Side-chain replacements in a nanobody designed against a Serratia helix-turn-helix protein

The target was a helix-turn-helix domain-containing protein from Serratia.

Target sequence: MNTFRCCINQLAKERGITIKQIAQRIGVSRSTAVRMMNSDALSQSGRQMFAIAVGVTLKDINEICRMIDEMEGDFKKGDNHGH

Starting nanobody, numbered sequentially along the chain: QVQLVQSGGGLVQAGGSLRLSCAASVRRFSFMDLGWYRQAPGKQRELVADISYLGRTNYADSGKGRFTISRDNAKNTVYLQMNRLKPEDTAVYYCHAVNAFNPSQSAWGQGTQVTVSS

The predicted pose of the binder on its target:
């Protein structure tokens, strides 16, 4: 799963912000916003545009993404550790 | 590896109280949504209460007004305070933790028996 998309999806959901509104705020079509969110190569300036659109800082985005990646190792090694 | 270690169950008289604890060995506890579930023999596991990583709480009707979920991020621990216990509260109680930002990152506690005698 794309970490950036996970981060933006949750932040938007918490704030009641739709993908259409994100697209409007960054100045692109809805389909372009979805493509950008799914990109593994989105630049830091692109990530900054999304941060502004959902009302957080780029630092917040980068911290959340780092947290998701960090915890992947905790769960992945133990295979969801239900056993 | 993520581990959720539960404590605080046992046998109690109807009308009594118990406090369940669940300590998590997860690195980023403050990003976790936490919940308590219960399962009586022959029944499906059901939600009792949850608390989001932002502190928002939600309660199932069966325990509303009697049960209180809380969290202590400094101790990596979630609690369920159960008051005015009834025999129908008898079940194995499980804590659950899930990363608010990635639902596939989740774990269950080992379960603790709560038995309420009439």
């Amino acid at each position: 799963m794309n970490t950036f998309r996970c981060c933006i999806n949750q932040l938007a959901k918490e704030r009641g912000i739709t993908i259409k509104q994100i697209a409007q705020r960054i100045g692109v079509s809805r389909s372009t916003a979805v493509r950008m969110m799914n990109s593994d190569a989105l630049s830091q300036s692109g990530r900054q545009m999304f941060a502004i659109a959902v009302g957080v800082t780029l630092k917040d985005i980068n911290e959340i993404c780092r947290m998701i990646d960090e915890m992947e190792g905790d769960f992945k090694k133990g295979d969801n550790h239900g056993h | 590896q993520v581990q959720l270690v539960q404590s605080g169950g046992g046998l109690v008289q109807a009308g009594g109280s118990l406090r369940l604890s669940c300590a998590a060995s997860v690195r980023r506890f403050s990003f976790m949504d936490l919940g308590w579930y219960r399962q009586a023999p022959g029944k499906q596991r059901e939600l009792v209460a949850d608390i989001s990583y932002l502190g928002r709480t939600n309660y199932a009707d069966s325990g509303k007004g009697r049960f209180t979920i809380s969290r202590d991020n400094a101790k990596n621990t979630v609690y369920l305070q159960m008051n005015r216990l009834k025999p129908e509260d008898t079940a194995v109680y499980y804590c659950h933790a899930v990363n608010a930002f990635n639902p596939s990152q989740s774990a269950w506690g080992q379960g603790t028996q709560v038995t309420v005698s009439s």

All structures and effects on binding described here were computed, and none was measured.

The first round tested Ala100Ser in the binder's CDR3, where alanine only grazed target Gln10. With this replacement, the predicted association deteriorated sharply. No reliable bound arrangement emerged. The position may disfavor a polar hydroxyl, although so slight an original contact did not explain the size of the loss.

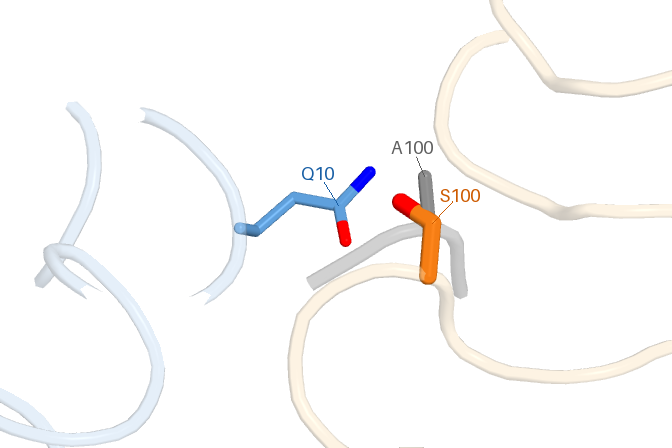
Ala100Ser near target Gln10, with the old side chain in gray, the new one in orange and target residues in blue. Each close-up shows one of several predicted models, with close polar atoms joined by dashes; some don't hold up in repeat predictions, and the text doesn't count them.

Round 2 made Phe31Met in CDR1, where the phenylalanine lay against target Met67. Scored against the target, the variant showed a large loss in predicted affinity and could not be placed with confidence. In these surroundings, a flexible methionine may have supplied less support than the rigid ring.

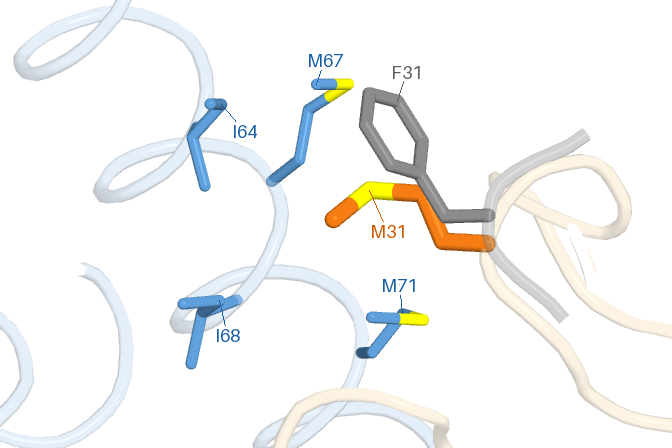
Phe31Met with target Ile64, Met67, Ile68 and Met71.

Round 3 combined Met32Phe/Phe101Tyr/Ser104Thr. Binder Met32 in CDR1 touched target Met71, while Phe101 in CDR3 nestled among target Gln10, Leu11, Ile64, Met67 and Ile68. Binder Ser104 had no consistent partner. The variant was predicted to bind far less avidly than the working design, and its position was uncertain. A hydroxyl may have suited the largely hydrophobic site of Phe101 poorly, but the replacements could not be separated.

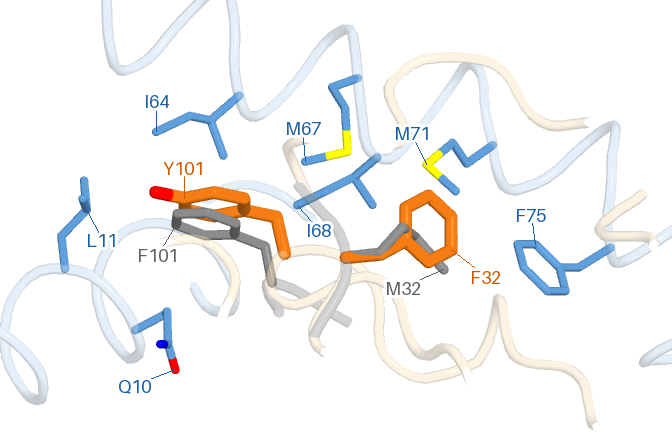
Phe101Tyr and Met32Phe, overlaid on the earlier design's pose, with target Gln10, Leu11, Ile64, Met67, Ile68, Met71 and Phe75.

Round 4 introduced Arg28Gly/Phe101Leu, changing that same phenylalanine and a CDR1 arginine that rested on target Met67 and Met71 and formed a salt bridge with Glu70. Much looser binding was predicted, with no dependable model of the complex. Glycine removed a side chain outright and leucine offered less surface than phenylalanine, so either could have cost packing.

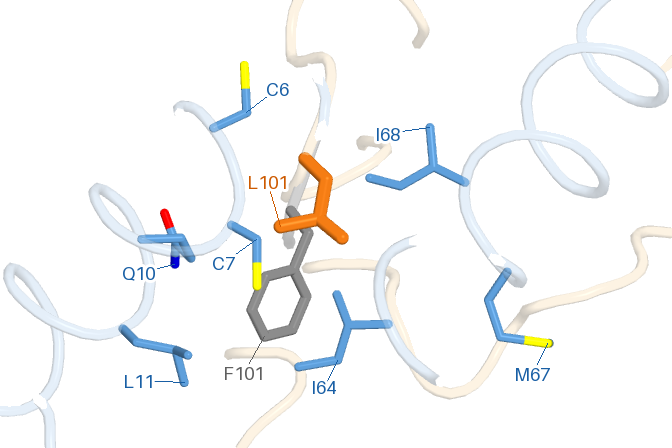
Phe101Leu with target Cys6, Cys7, Gln10, Leu11, Ile64, Met67 and Ile68.

Round 5 tested Arg27Met/Arg28Lys/Tyr53Leu. Beside binder Arg28, Arg27 formed a salt bridge with target Asp74 and a hydrogen bond to the backbone of Glu70. Binder Tyr53 in CDR2 lay against target Glu14 and hydrogen-bonded to it. The modelled association weakened greatly, and the binding geometry was unresolved. Lysine preserved a charge, but methionine and leucine probably left target carboxylates without polar partners.

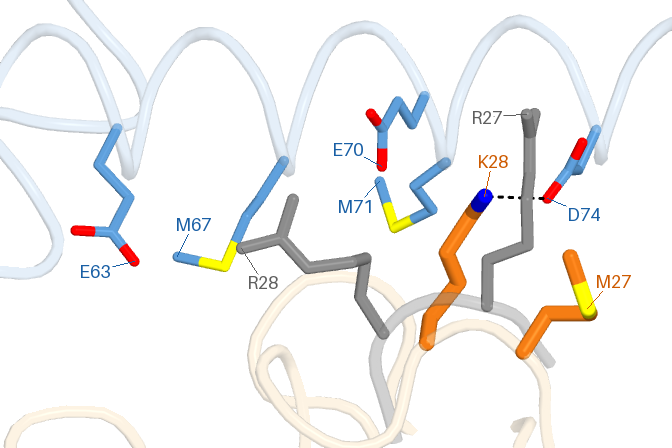
Arg28Lys and Arg27Met with target Glu63, Met67, Glu70, Met71 and Asp74.

Round 6 paired Tyr53Asn/Phe101Leu, altering the binder's hydrogen bond to target Glu14 and its ring beside target Ile64 and Ile68. Computed affinity fell steeply, and no convincing complex formed. Asparagine may have been too short to reach the glutamate, though the leucine, also present in round 4, was an equally plausible cause.

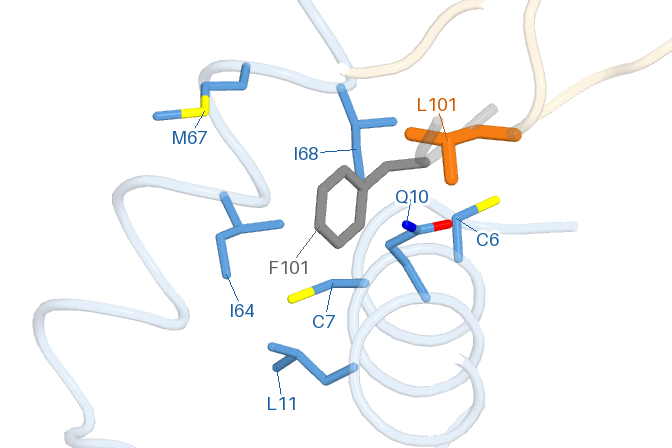
Phe101Leu amid target Cys6, Cys7, Gln10, Leu11, Ile64, Met67 and Ile68.

Round 7 made Asn99Tyr/Gln105Tyr in CDR3. Binder Asn99 touched target Met67, and Gln105 contacted target Met71 and Phe75 while hydrogen-bonding to the backbone of Ile68. This variant was expected to bind much less avidly than the working design and had no trustworthy placement. Loss of the glutamine's hydrogen bond, or crowding by the paired tyrosines, may have been responsible.

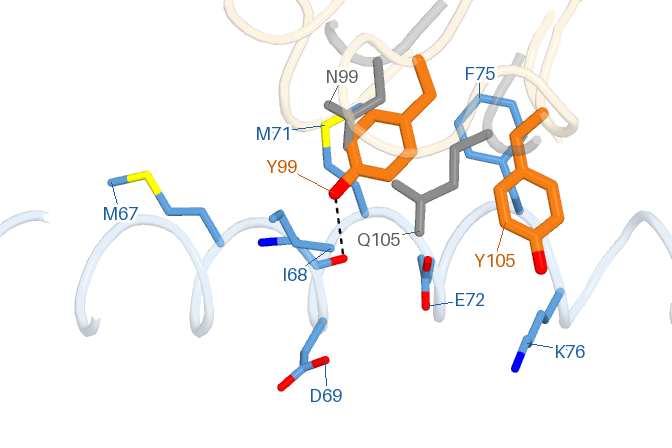
Gln105Tyr and Asn99Tyr with target Met67, Ile68, Asp69, Met71, Glu72, Phe75 and Lys76.

Round 8 introduced Arg27Glu/Met32Ile, replacing the binder's partners for target Asp74 and Met71, respectively. The prediction was far looser binding, without a settled orientation. Charge reversal near target Glu70 and Asp74 would be expected to cause repulsion, although the branched isoleucine could also have contributed.

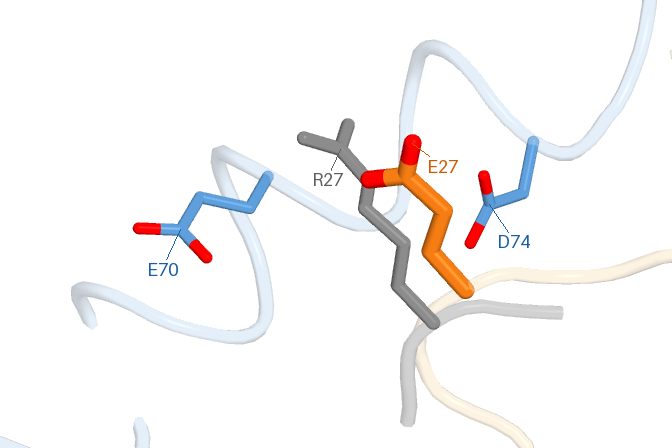
Arg27Glu with target Glu70 and Asp74.

Round 9 tested Tyr53Arg, exchanging the residue that packed against and hydrogen-bonded to target Glu14. The predicted association improved, and the variant became the working design. Arg53 formed a salt bridge with Glu14, suggesting that a long, positive side chain suited this acidic spot. Binder Phe31, Ala100 and Ala107 gained packing on target Ile64, Gln10 and Phe75, respectively. Meanwhile, binder Arg27 and Arg28 lost their polar links to target Glu70, and Met32 left target Met71.

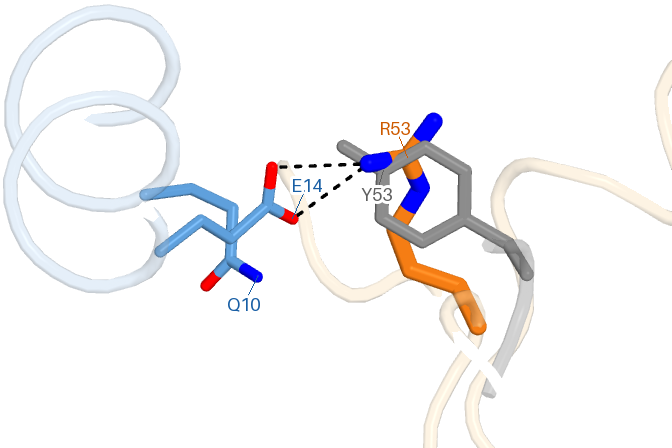
Tyr53Arg with target Gln10 and Glu14.

Round 10 combined Arg53Thr/Ala107Pro, changing the new salt bridge to target Glu14 and a CDR3 alanine resting on target Phe75. The variant showed a large drop in computed affinity, and its placement was unreliable. Threonine lacked arginine's reach and charge, while proline may have distorted the end of the loop.

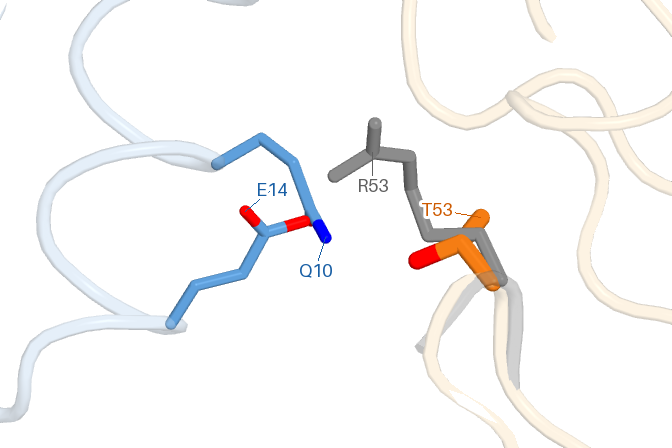
Arg53Thr, overlaid on the earlier design's pose, with target Gln10 and Glu14.

Round 11 made Ala100Thr/Phe101Gln. Both original residues touched target Gln10, and the phenylalanine also met target Leu11, Ile64 and Ile68. The variant was predicted to bind far less avidly than the working design, with no clear bound state. A polar amide probably matched these aliphatic neighbors poorly, and threonine brought a hydroxyl to position 100, as serine had.

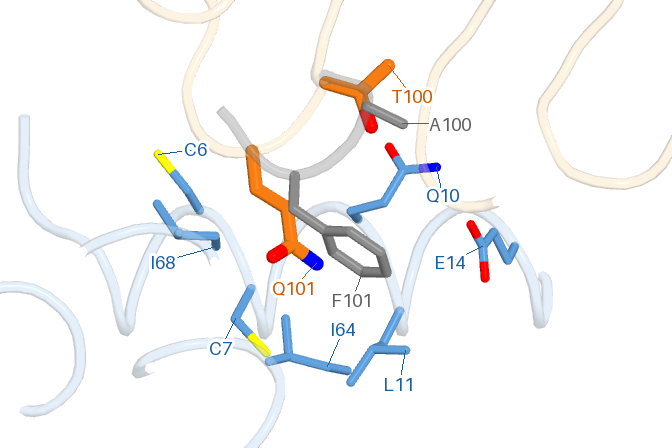
Phe101Gln and Ala100Thr, overlaid on the earlier design's pose, with target Cys6, Cys7, Gln10, Leu11, Glu14, Ile64 and Ile68.

Round 12 introduced Ala100Glu/Ser106Phe in CDR3, where the alanine packed on target Gln10 and the serine brushed target Phe75 and Asn80. Much looser binding was predicted, and the nanobody shifted on the target. Binder Phe106 lay against target Asn80, and Glu100 hydrogen-bonded to target Gln10 but came close to Glu14. Repulsion between the glutamates may have outweighed the new contacts.

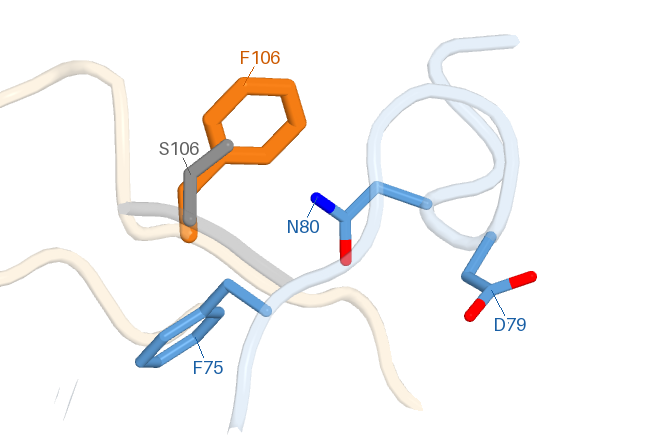
Ser106Phe with target Phe75, Asp79 and Asn80.

Round 13 tested Pro103Lys/Ala107Leu in CDR3. The proline made no lasting contact, and the alanine touched target Phe75. The modelled association strengthened, and both replacements were carried forward. Binder Leu107 reached target Phe75 and Asn80, and Arg27 gained packing on target Glu70. Binder Val2 lost a backbone hydrogen bond with target Asp74, and Met32 lost contact with Phe75. Because binder Lys103 sat near the like charge of target Lys13, the leucine's larger hydrophobic surface was the more apparent benefit, though neither change was tested alone.

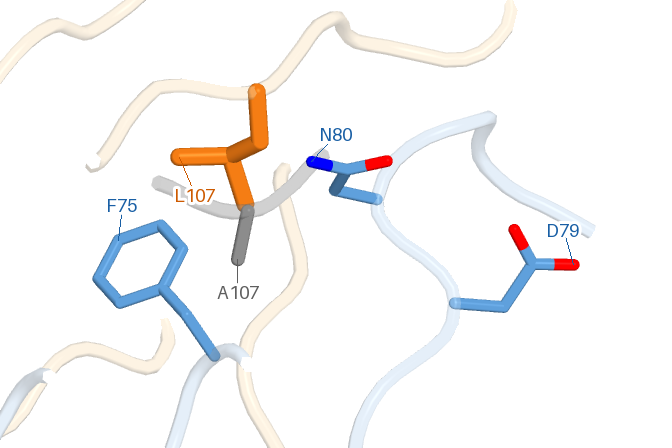
Ala107Leu with target Phe75, Asp79 and Asn80.

Round 14 made Arg53Ser, at the binder's salt bridge with target Glu14. Predicted affinity fell sharply, and the complex was no longer well defined. This single replacement suggested that a short, neutral side chain could not substitute for one able to reach the glutamate.

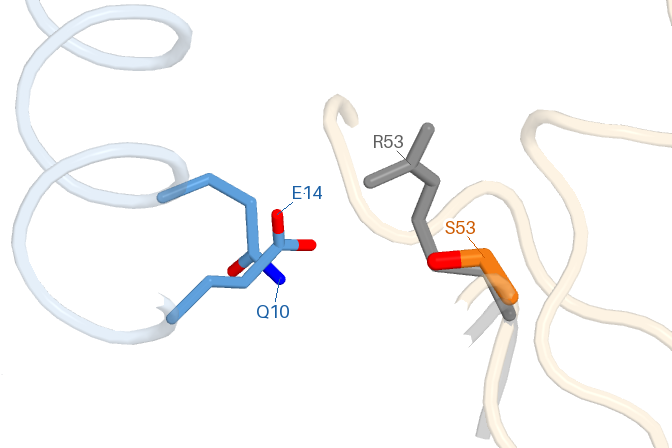
Arg53Ser with target Gln10 and Glu14.

Round 15 combined Arg28His/Phe31Met/Asn99Phe. At this stage binder Arg28 touched target Met67, Phe31 touched target Ile64 and Met67, and Asn99 only skimmed target Ile68 and Met71. The variant was expected to bind more avidly than the working design and took its place.

Binder His28 packed on target Met67 and Met71 and hydrogen-bonded to Glu70, while Met31 lay on target Met67 and Ile68. Binder Phe99 spread across target Ile68, Met71, Glu72 and Phe75. Elsewhere, binder Met32 regained target Met71 and Phe75, Phe101 traded target Leu11 for Cys7, and Arg27 left target Met67 and Met71. Fuller coverage of this hydrophobic helical face probably helped. Phe31Met had been unfavorable alone in round 2, so its effect either depended on context or was outweighed here.

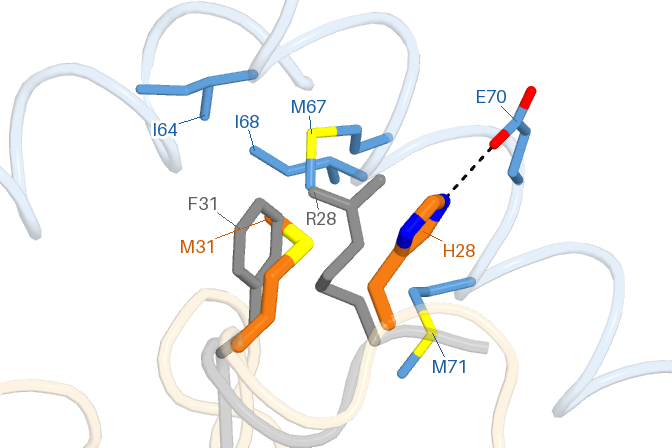
Phe31Met and Arg28His with target Ile64, Met67, Ile68, Glu70 and Met71.

Round 16 introduced Phe99Asn/Ala100Pro, changing the ring that spanned target Ile68 to Phe75 and the alanine beside target Gln10. Far looser binding was predicted. Binder Pro100 kept the Gln10 contact, but Asn99 made only glancing contact with target Ile68 and Met71. Binder Met32 and Asn102 lost packing on target Phe75 and Glu72, respectively. New contacts, including a salt bridge from binder Arg27 to target Glu70, did not compensate. The result fitted an important role for Phe99, although proline may also have strained the loop.

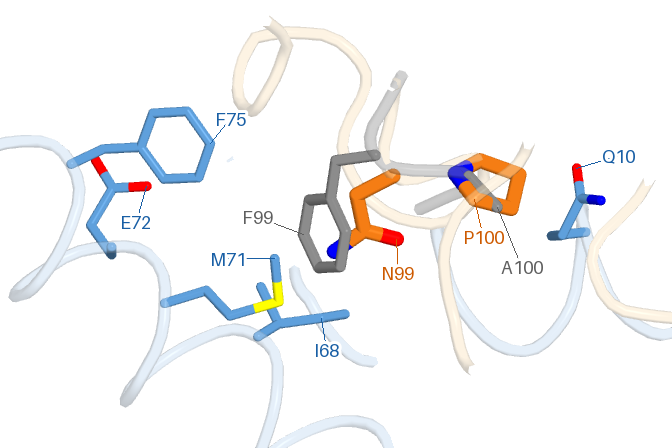
Phe99Asn and Ala100Pro with target Gln10, Ile68, Met71, Glu72 and Phe75.

Round 17 tested Arg53Tyr, returning the partner of target Glu14 to its starting identity. The predicted association deteriorated markedly. Tyrosine again packed against the glutamate and hydrogen-bonded to it, but the salt bridge was gone. Binder Phe99 moved from target Glu72 and Phe75 toward Met67, among other rearrangements. Together with round 9, this suggested that Glu14 preferred a charged partner to a neutral donor.

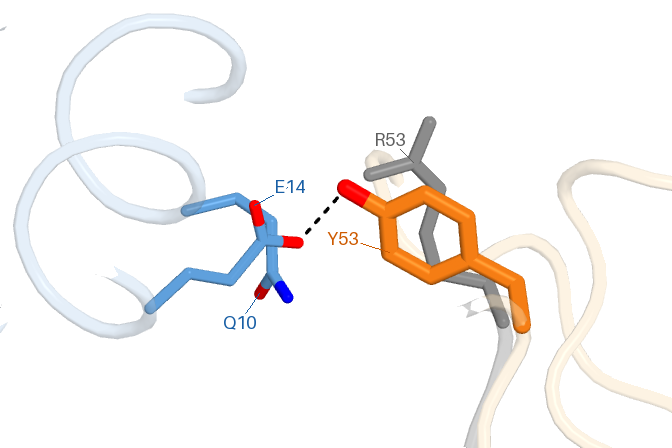
Arg53Tyr with target Gln10 and Glu14.

Round 18 made Met32Phe/Phe99Trp/Phe101Tyr. Binder Met32 and Phe99 shared target Met71 and Phe75, Phe99 also touched Ile68 and Glu72, and Phe101 contacted target Cys7, Gln10, Ile64 and Ile68. The variant showed a large loss in computed affinity. Most packing persisted, and Tyr101 added target Cys6. However, Trp99 lacked the contact with target Glu72, binder Asn102 lost its hydrogen bond and packing there while gaining target Met1, and Arg27 left target Glu70. The bulkier side chains may together have displaced their neighbors.

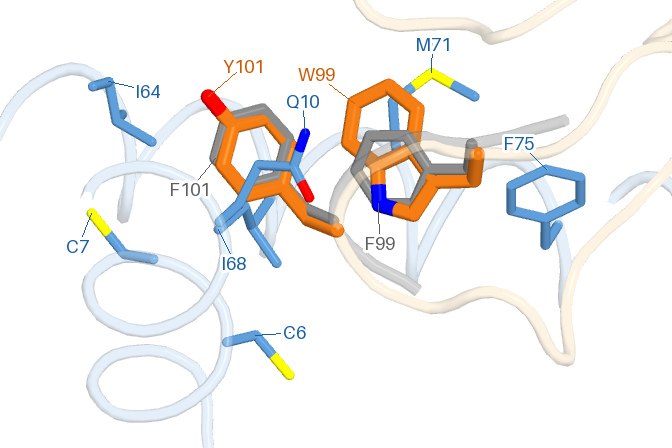
Phe101Tyr and Phe99Trp with target Cys6, Cys7, Gln10, Ile64, Ile68, Met71 and Phe75.

Round 19 combined Leu54Arg/Phe101Ile. The CDR2 leucine rested on target Glu14, and the phenylalanine occupied its site between target Cys7, Gln10, Ile64 and Ile68. The variant was predicted to bind far less avidly than the working design and could not be positioned reliably. Isoleucine may have filled the site poorly, or the added arginine may have interfered with binder Arg53.

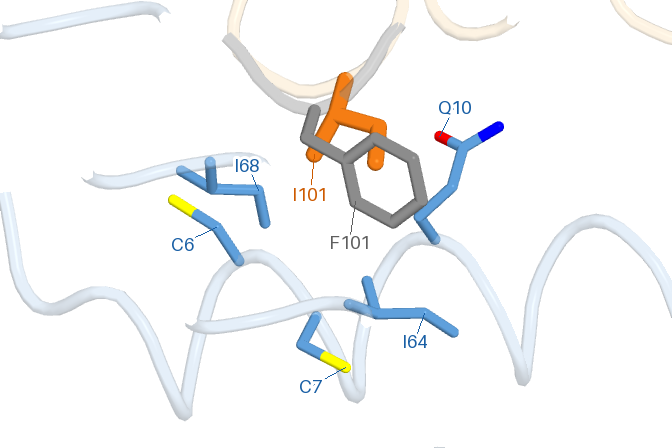
Phe101Ile with target Cys6, Cys7, Gln10, Ile64 and Ile68.

The best design was that of round 15, carrying Arg28His/Phe31Met/Tyr53Arg/Asn99Phe/Pro103Lys/Ala107Leu. Its interface was modelled with confidence, and its predicted binding was far better than that of the starting nanobody.

Final sequence: QVQLVQSGGGLVQAGGSLRLSCAASVRHFSMMDLGWYRQAPGKQRELVADISRLGRTNYADSGKGRFTISRDNAKNTVYLQMNRLKPEDTAVYYCHAVFAFNKSQSLWGQGTQVTVSS

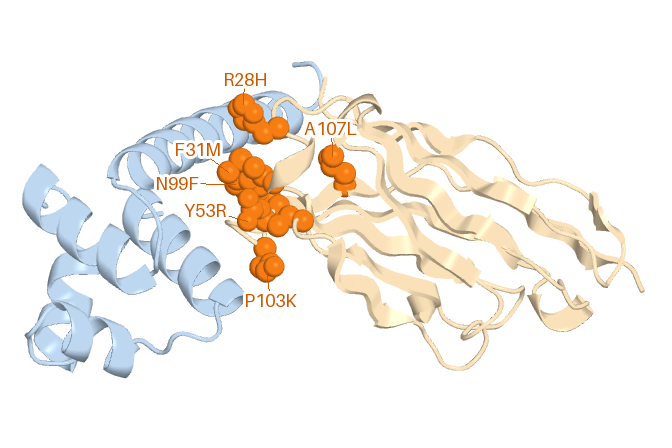
The final complex, with the target in pale blue, the binder in pale orange and side chains that differ from the start as orange spheres.

Overall, the predictions favored hydrophobic coverage of the target's helical face at Ile64, Met67, Ile68, Met71 and Phe75. Binder Phe99 and Phe101 supplied much of it, supported by Met31, Met32 and Leu107. Every variant lacking Phe101 fared much worse, although each carried other replacements. Around this core, the target's acidic residues favored positive or hydrogen-bonding partners: binder Arg53 for Glu14, Arg27 for Asp74, His28 for Glu70, and Asn102 and Gln105 for Glu72. The best-isolated preferences were arginine at binder position 53 and alanine over serine at 100. The predictions argued against short or neutral side chains at 53 and, less directly, against acidic residues at 27 or 100 and against enlarging several core side chains at once.